Recognition of an acidic loop surface on YpoC by a nanobody

A protein surface that mixes carboxylates, exposed backbone and hydrophobic side chains poses a problem of balance. A partner has to cover the nonpolar groups while compensating the polar ones for the water they lose. The site considered here, on the uncharacterized Bacillus subtilis protein YpoC, is of this kind, built from two loops and the helices beside them.

The target sequence is: MTQAKEVLASYEQYLRSLGQKSSSDMKKTLQTNPVYFDFCTELQGDLPWEDSGKYVPLLFEVWDDIKASLLPVFQTRKSRCDQNEMLKGIVCLLASLHWTAGEPVKSLDWQELREKSYPAKPINWAERVEFILLKPTQYHCFIQLDELITEMKKHFYKYHAMNR

The starting nanobody is: EVQLVESGGGLVQPGGSLTLSCAASGFRFDISRMAWYRQAPGKKRELVAGISFRDFPGYMDSVKGRFTISRDNAKNSVYLQMNSLRAEDTAVYYCATRYRERRGGRGPGKYEQLWGQGTLVTVSS

The predicted pose of the binder on its target:
């Protein structure tokens, strides 16, 4: 049993507890819960995975906001950042993998996530996520996550252009 | 072939109950939002109930407490249990989902409503 499985299962329970969105602004909704639409009931309106070209870039923006908040923490404290912000960044990566495929994130069950086929993905992404989840608050894990998301961004835009 | 096939409609007295079924095929049912719409004579088609792929239901106000939507992913089916039926519930009921036909080549596929053929529910004494 990997630590990734336990950490993501716990974080899924937290995300499901957050309740209804408080804003009609898609970006603000995703900033609170990147998989809000994947886990909650929306019977009308857009679902992000149904228009990935429009909505996956918002996940990358959410990570940019998280990154801006985390960098000062490392510059002043040097050791550890907020685990939940790193987990949110990982969920942004996972959502981008799924939405690019036109699919929602059904759960954060790690075995299902790593076994699934994704049309656009960073090389060795699952092993790199497992590494990050061993000690997600450390600076080198933050750097690794930023590299993962940067790579995913390149794969997404290449895939989207070829299939647009 | 992509299909939605409704069944279970019929004639029922006011206060009665009826269960509608919708069998789906040809698409990824387990990740699809499913809905029931209805259309009464001379009226526009309206959303009655919907259910997310995670089994979270939602209802129009006039049917809350009387209708229950559910789904069975093993059978690729969605159901509408209708209780305490009233004359105004008389309509053709349609199963629906948003579906994206794969076009190939450049550009994202367009999601459109996929409709079944409908099943008639008549509530009359």
């Amino acid at each position: 049993m990997t630590q990734a499985k336990e950490v993501l299962a716990s974080y899924e329970q937290y995300l499901r507890s957050l309740g209804q969105k408080s804003s009609s602004d898609m970006k603000k909704t995703l900033q609170t819960n990147p998989v809000y639409f994947d886990f909650c009931t929306e019977l009308q309106g857009d679902l992000p995975w149904e228009d990935s070209g429009k909505y996956v870039p918002l996940l990358f923006e959410v990570w940019d906001d998280i990154k801006a908040s985390l960098l000062p923490v490392f510059q002043t404290r040097k050791s550890r950042c907020d685990q939940n912000e790193m987990l949110k960044g990982i969920v942004c990566l996972l959502a981008s993998l799924h939405w690019t495929a036109g699919e929602p994130v059904k759960s954060l069950d790690w075995q299902e996530l790593r076994e699934k086929s994704y049309p656009a993905k960073p090389i060795n992404w699952a092993e790199r996520v497992e590494f990050i989840l061993l000690k997600p608050t450390q600076y080198h894990c933050f750097i690794q996550l930023d590299e993962l998301i940067t790579e995913m961004k390149k794969h997404f835009y290449k895939y989207h252009a070829m299939n647009r | 072939e992509v299909q939605l096939v409704e069944s279970g409609g019929g004639l029922v007295q006011p206060g009665g109950s009826l269960t509608l079924s919708c069998a789906a095929s040809g698409f990824r049912f387990d990740i699809s939002r499913m809905a029931w719409y209805r259309q009464a004579p001379g009226k526009k088609r309206e959303l009655v109930a919907g259910i997310s792929f995670r089994d979270f239901p939602g209802y129009m106000d006039s049917v809350k407490g009387r209708f229950t939507i559910s789904r069975d992913n093993a059978k690729n089916s969605v159901y509408l249990q209708m209780n305490s039926l009233r004359a105004e519930d008389t309509a053709v009921y349609y199963c629906a989902t948003r579906y994206r036909e794969r076009r190939g080549g450049r550009g994202p596929g367009k999601y459109e409503q996929l409709w079944g053929q409908g099943t008639l529910v008549t509530v009359s004494s």

All structures and binding effects described here are predicted by computation, and none has been measured.

In the starting complex, CDR1 of the binder addresses one target loop: R28 pairs with target E103, D30 pairs with target K106, and I31 rests on target E103 and P104. Binder R33 hydrogen-bonds to the backbone of the other loop at E42 and G45. In CDR2, F53 lies against target W49 and P104, while R98 and Y111 of CDR3 meet target E50. Each variant is made from the best design so far, called the baseline, and compared with it. All substitutions are in the binder.

The first variant carries P108E, at a CDR3 proline that only grazes target N163. Predicted binding is essentially unchanged, and the proline stays. The glutamate remains at the fringe of target N163 and R164. Elsewhere, binder R98 gains a salt bridge to target D46, but without evident benefit.

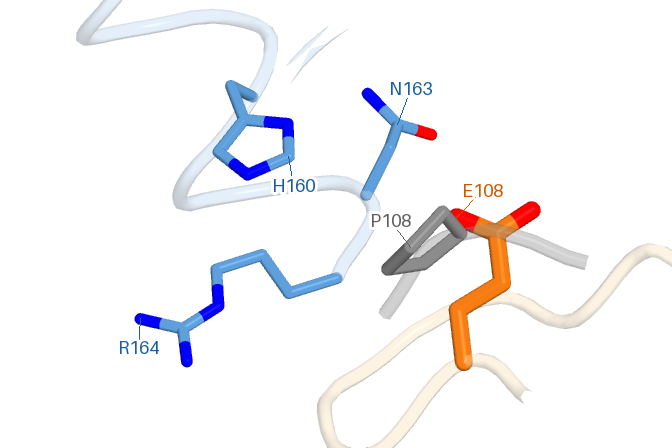
P108E is shown with target H160, N163 and R164, with the old side chain in gray, the new one in orange and target residues in blue. In every panel, a dashed line is a polar contact in that particular model; the text goes by what most predictions agree on, which may be fewer bonds.

G50Y places an aromatic ring on a CDR2 glycine that makes marginal contact with target L43. The variant underperforms in silico and is set aside. It yields no reliable model of the complex, so the cause is uncertain, though there may be too little room here for a tyrosine.

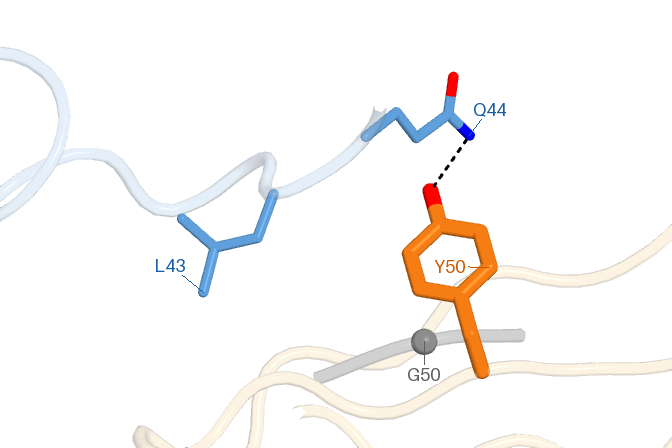
G50Y is shown with target L43 and Q44.

R28N and R98Y together replace two arginines. The first pairs with target E103, close to the like charge of target K106, and the second pairs with target E50. Predicted binding is reduced, and both arginines are retained. The variant cannot be placed on the target with confidence. Removing two partners for acidic side chains is a plausible cause, but the cost of each is unknown.

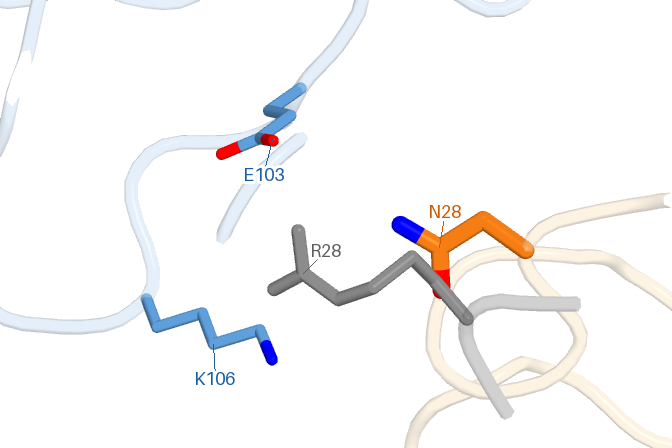
R28N is shown with target E103 and K106.

R102I alters a CDR3 residue that has no persistent contact with the target. This variant is predicted to bind far more tightly and becomes the baseline. The isoleucine has no persistent contact either, so the interface does not explain the gain. An effect on the conformation of CDR3 is one possibility.

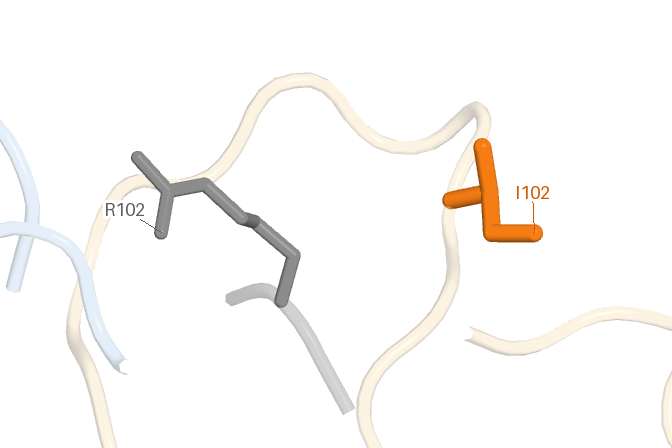
R102I is shown with the old binder laid onto the new pose and no target residue near enough to draw.

Nearby, R100L replaces an arginine that hydrogen-bonds to the backbone of target A101 and lies against target G102. The variant is slightly superior by the score, and the leucine is carried forward. It gives up the hydrogen bond but still covers G102. Binder Y111 now reaches target W49, and binder R33 trades several loop contacts for a salt bridge with target E50. Nonpolar contact seems sufficient at position 100, although the small gain could come from these other adjustments.

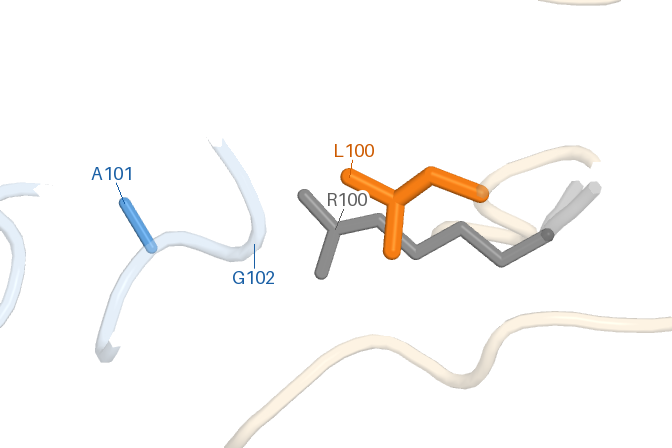
R100L is shown with target A101 and G102.

The next variant combines G107V with Y111W. The glycine backbone hydrogen-bonds to target Y159, while the tyrosine sits against target W49, E50 and G102 and bonds to the G102 backbone. The pair is expected to make a weaker binder and is dropped. The valine bonds through its backbone to target N163 instead, and the tryptophan keeps the tyrosine's partners while adding a bond to the W49 backbone. Binder R54, however, loses its bonds to the backbone of target D38 and V105. The added bulk may shift the binder, though neither substitution can be blamed alone.

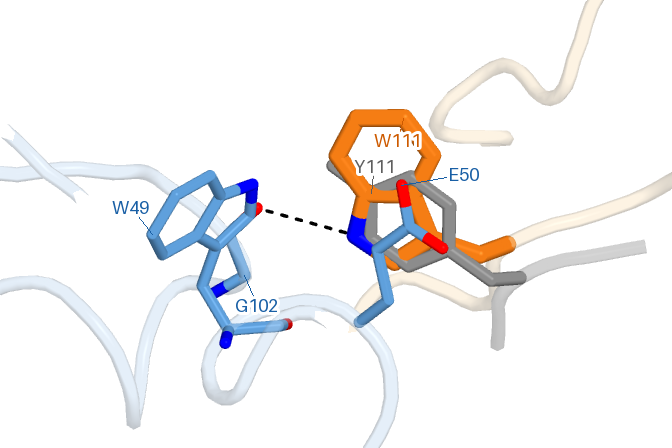
Y111W is shown with target W49, E50 and G102.

R103D reverses the charge of a CDR3 arginine with no stable partner on the target. Predicted binding stays about level, so the baseline stands. The aspartate forms a salt bridge with target R164, but binder K110 also comes close to that arginine. The attraction and repulsion may roughly cancel.

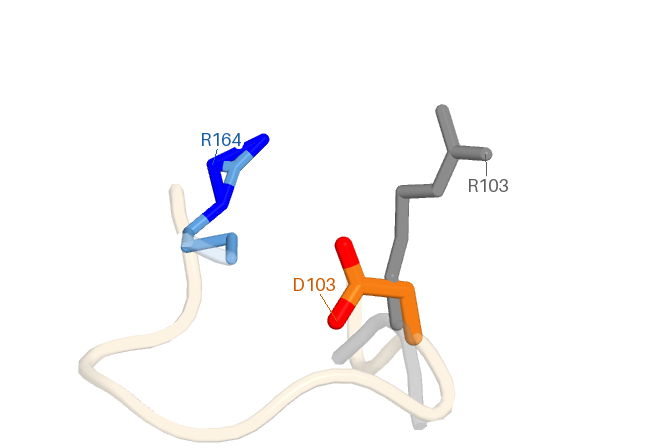
R103D is shown with target R164.

Y111V, made alone, puts a small branched side chain in place of the ring that spans target W49, E50 and G102. The variant is predicted to bind more weakly, and the tyrosine is kept. Valine reaches only E50, and the hydrogen bond to the G102 backbone is gone. The position appears to benefit from a side chain long enough to bridge these residues and able to donate a hydrogen bond.

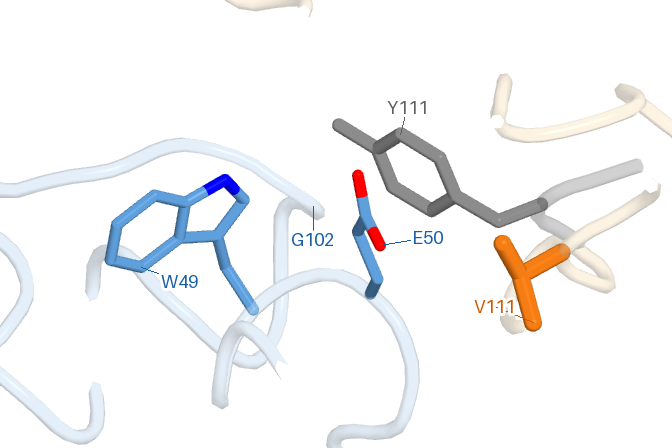
Y111V is shown with target W49, E50 and G102.

S52M and G107D come together, changing a CDR2 serine that brushes target L43 and the glycine whose backbone bonds to target Y159. The variant outperforms the baseline in silico, and both substitutions are adopted. The methionine lies along target T41, E42 and L47, whereas the aspartate loses the Y159 bond and scarcely meets target N163. Binder R33 leaves target E50 and regains the E42 backbone. A flexible nonpolar chain fitting against the loop is an attractive explanation, but no variant separates the two substitutions.

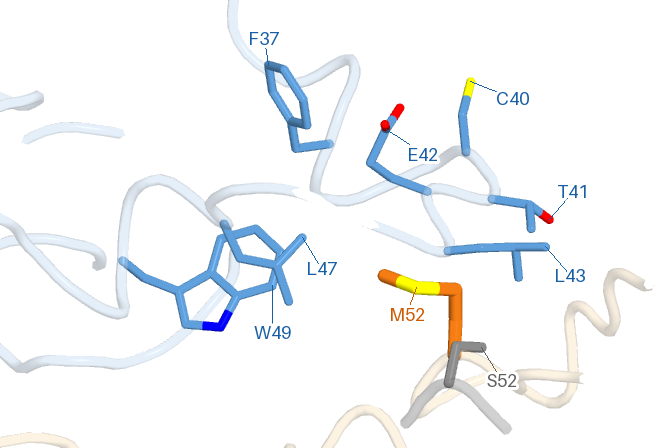
S52M is shown with target F37, C40, T41, E42, L43, L47 and W49.

R33W is paired with P57Q. The arginine bonds to the backbone of target E42 and G45 and rests on target L43 and L47, while the CDR2 proline just reaches target T41. Predicted binding is greatly reduced, and neither substitution is kept. No dependable pose emerges. Tryptophan cannot reproduce arginine's spread of hydrogen-bond donors, and glutamine lacks proline's backbone constraint, so either or both could be responsible.

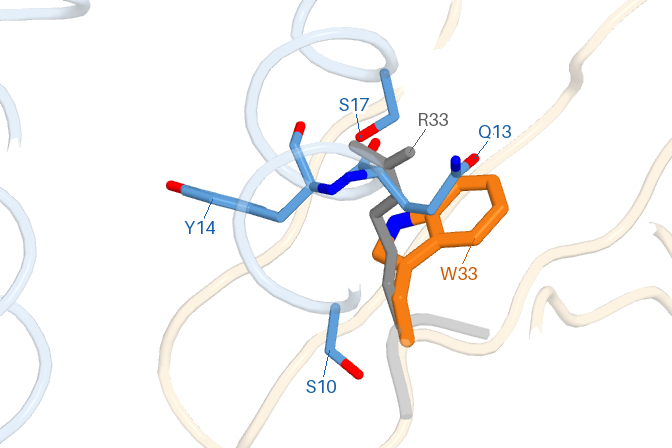
R33W is shown with target S10, Q13, Y14 and S17, with the old binder laid onto the new pose.

F56V shrinks a CDR2 side chain that leans on target F39. The variant performs about as well as the baseline in silico and does not replace it. Valine makes only glancing contact with target T41, but binder R54 now lies against F39 and bonds to the backbone of target D38 and F39. This neighbor may make up for the missing ring.

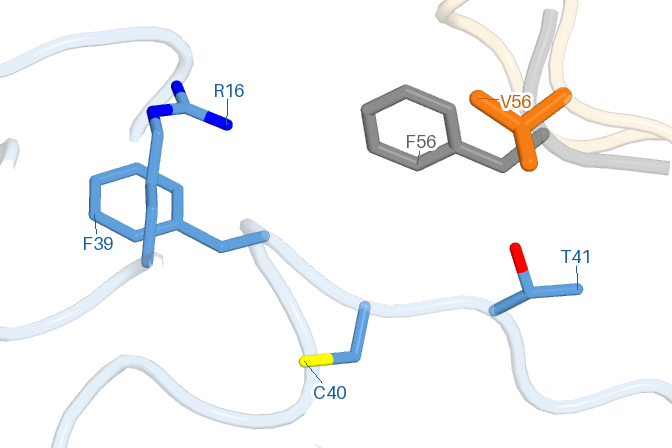
F56V is shown with target R16, F39, C40 and T41.

In the baseline, binder R54 bonds to the backbone of target K106 and sits near the like charge of target R16. With R54D, predicted binding is practically unchanged, and the arginine remains. The aspartate lightly touches target D38 and forms no salt bridge with R16. Relief of the repulsion may be offset by the lost hydrogen bond or by the approach to an acidic residue.

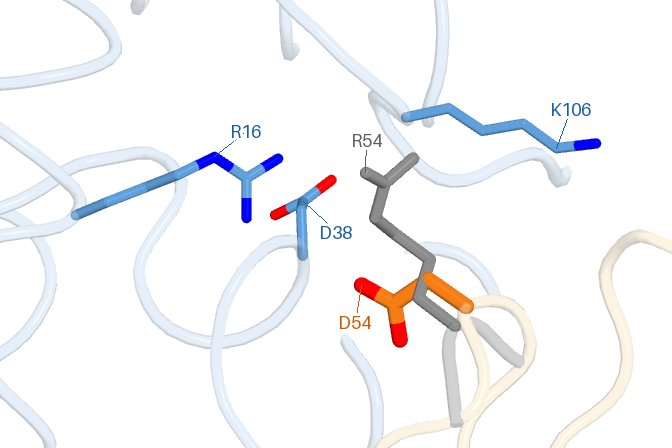
R54D is shown with target R16, D38 and K106.

F53N and R106I replace a ring seated on target W49, P104 and K106 and a CDR3 arginine that skims target Y159 and N163. The result is far inferior by the score and is discarded. Its binding geometry is uncertain. Exchanging a well-seated hydrophobic ring for a small amide seems the likelier cause, although a contribution from R106I cannot be excluded.

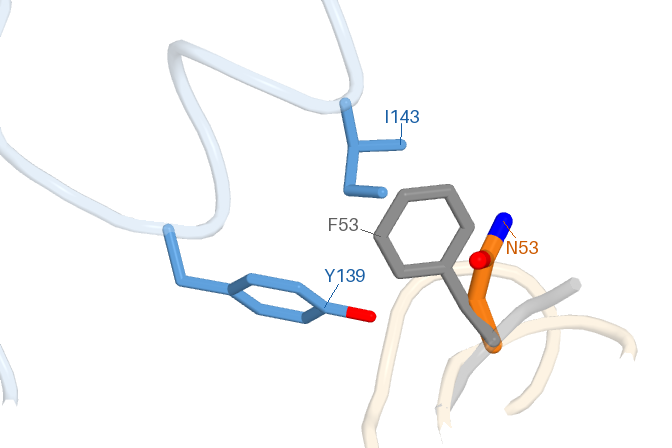
F53N is shown with target Y139 and I143, with the old binder laid onto the new pose.

D30Y and D107L exchange two aspartates, the first paired with target K106 and the second at the edge of target N163. This variant is expected to be a weaker binder, so both aspartates stay. The tyrosine touches K106 without complementing its charge, and the leucine spreads over target H160, N163 and R164. The added contact may fail to repay the lost salt bridge, but the two effects are not separated.

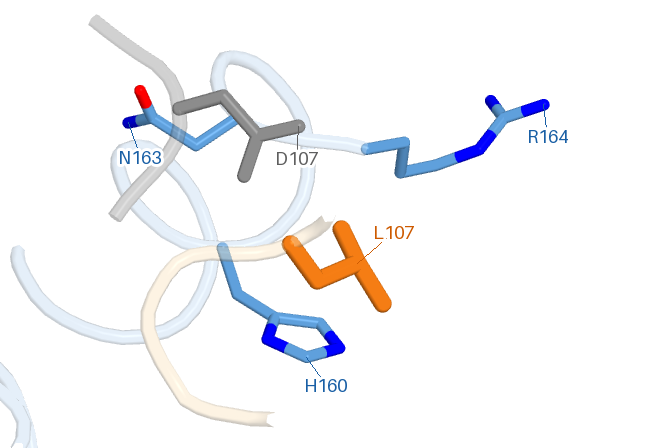
D107L is shown with target H160, N163 and R164, with the old binder laid onto the new pose.

F56W enlarges the ring that meets target F39. The variant underperforms in silico and is not adopted. Tryptophan reaches target R16 and C40 as well as F39, yet binder Y111 loses its packing against target W49 and G102, and binder M52 parts from target E42. Since valine is tolerated here, the likely inference is that local contact matters little and that extra bulk disturbs the fit elsewhere.

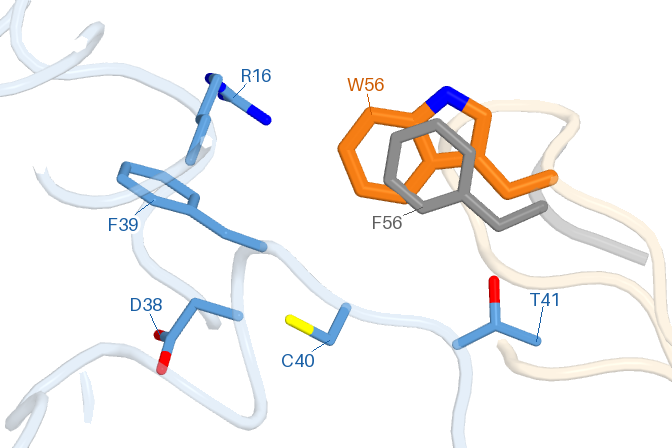
F56W is shown with target R16, D38, F39, C40 and T41.

P108I changes the CDR3 proline, which in the present baseline rests on target Y159 and N163. Predicted binding is much the same, and the baseline holds. Isoleucine contacts target A101 and Y159, and its backbone hydrogen-bonds to Y159. Taken with the earlier glutamate, this suggests a permissive position at the rim of the interface.

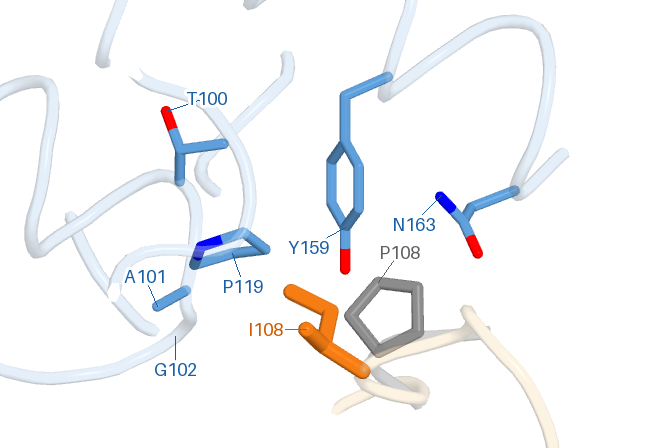
P108I is shown with target T100, A101, G102, P119, Y159 and N163.

P57H, made alone, replaces the CDR2 proline that has only slight contact with target T41. The variant is predicted to bind far more weakly, and the proline is retained. Histidine hardly touches target L43, but its neighbors rearrange. Binder M52 loses target T41, and binder R33 gives up its bond to the target E42 backbone for one to the L43 backbone and a salt bridge with target E50. Proline probably helps hold CDR2 in shape, which would also fit the large loss in the variant containing P57Q.

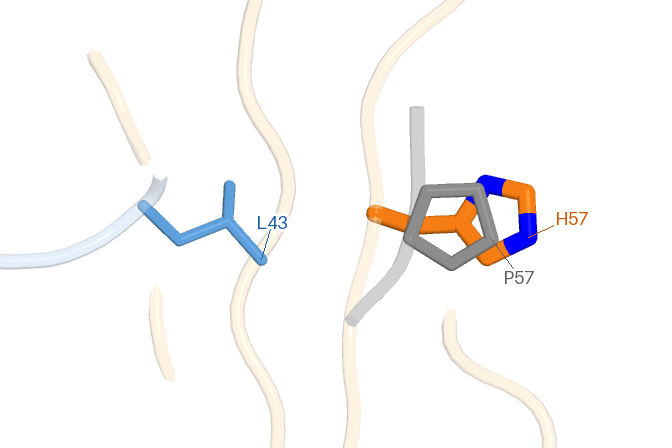
P57H is shown with target L43.

The best design overall carries S52M, R100L, R102I and G107D. It is predicted to bind far more tightly than the starting nanobody, and its interface is modelled with confidence.

Its sequence is: EVQLVESGGGLVQPGGSLTLSCAASGFRFDISRMAWYRQAPGKKRELVAGIMFRDFPGYMDSVKGRFTISRDNAKNSVYLQMNSLRAEDTAVYYCATRYLEIRGGRDPGKYEQLWGQGTLVTVSS

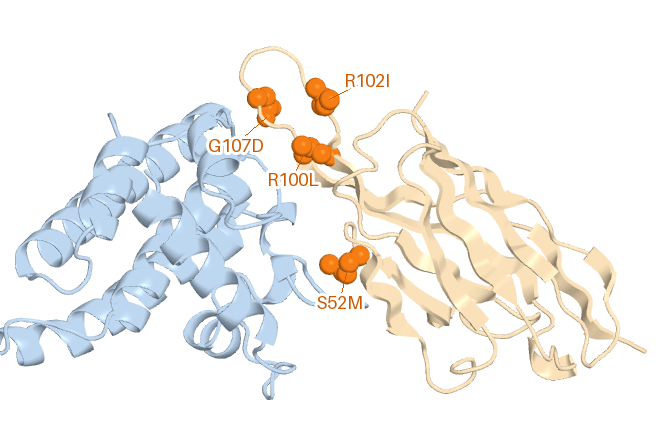
The final complex is shown with the target in pale blue, the binder in pale orange and the side chains that differ from the start as orange spheres.

The predictions favor a binder that matches this site's charges and covers its nonpolar patches. Binder R28, D30 and R98 complement target E103, K106 and E50, respectively, and binder R33 donates hydrogen bonds to the target backbone at E42 and G45. A hydrophobic ring at binder position 53 covers target W49 and P104, a tyrosine at 111 links target W49 and E50 to G102, and a methionine at 52 lies along target T41, E42 and L47. Of these positions, only 111 is tested alone, so the case for the others rests on modelled contacts and paired substitutions.

The predictions also favor isoleucine at binder position 102 and proline at 57, both strongly despite little or no target contact, and leucine at 100 slightly. They disfavor tyrosine at 50, tryptophan at 56 and valine at 111, along with the combinations that remove established salt bridges, R33 or F53. Charge reversal at 54 or 103 and replacement of the proline at 108 make little difference. On this surface, a new contact at the rim is not in itself expected to strengthen binding, particularly when it unsettles the central ones.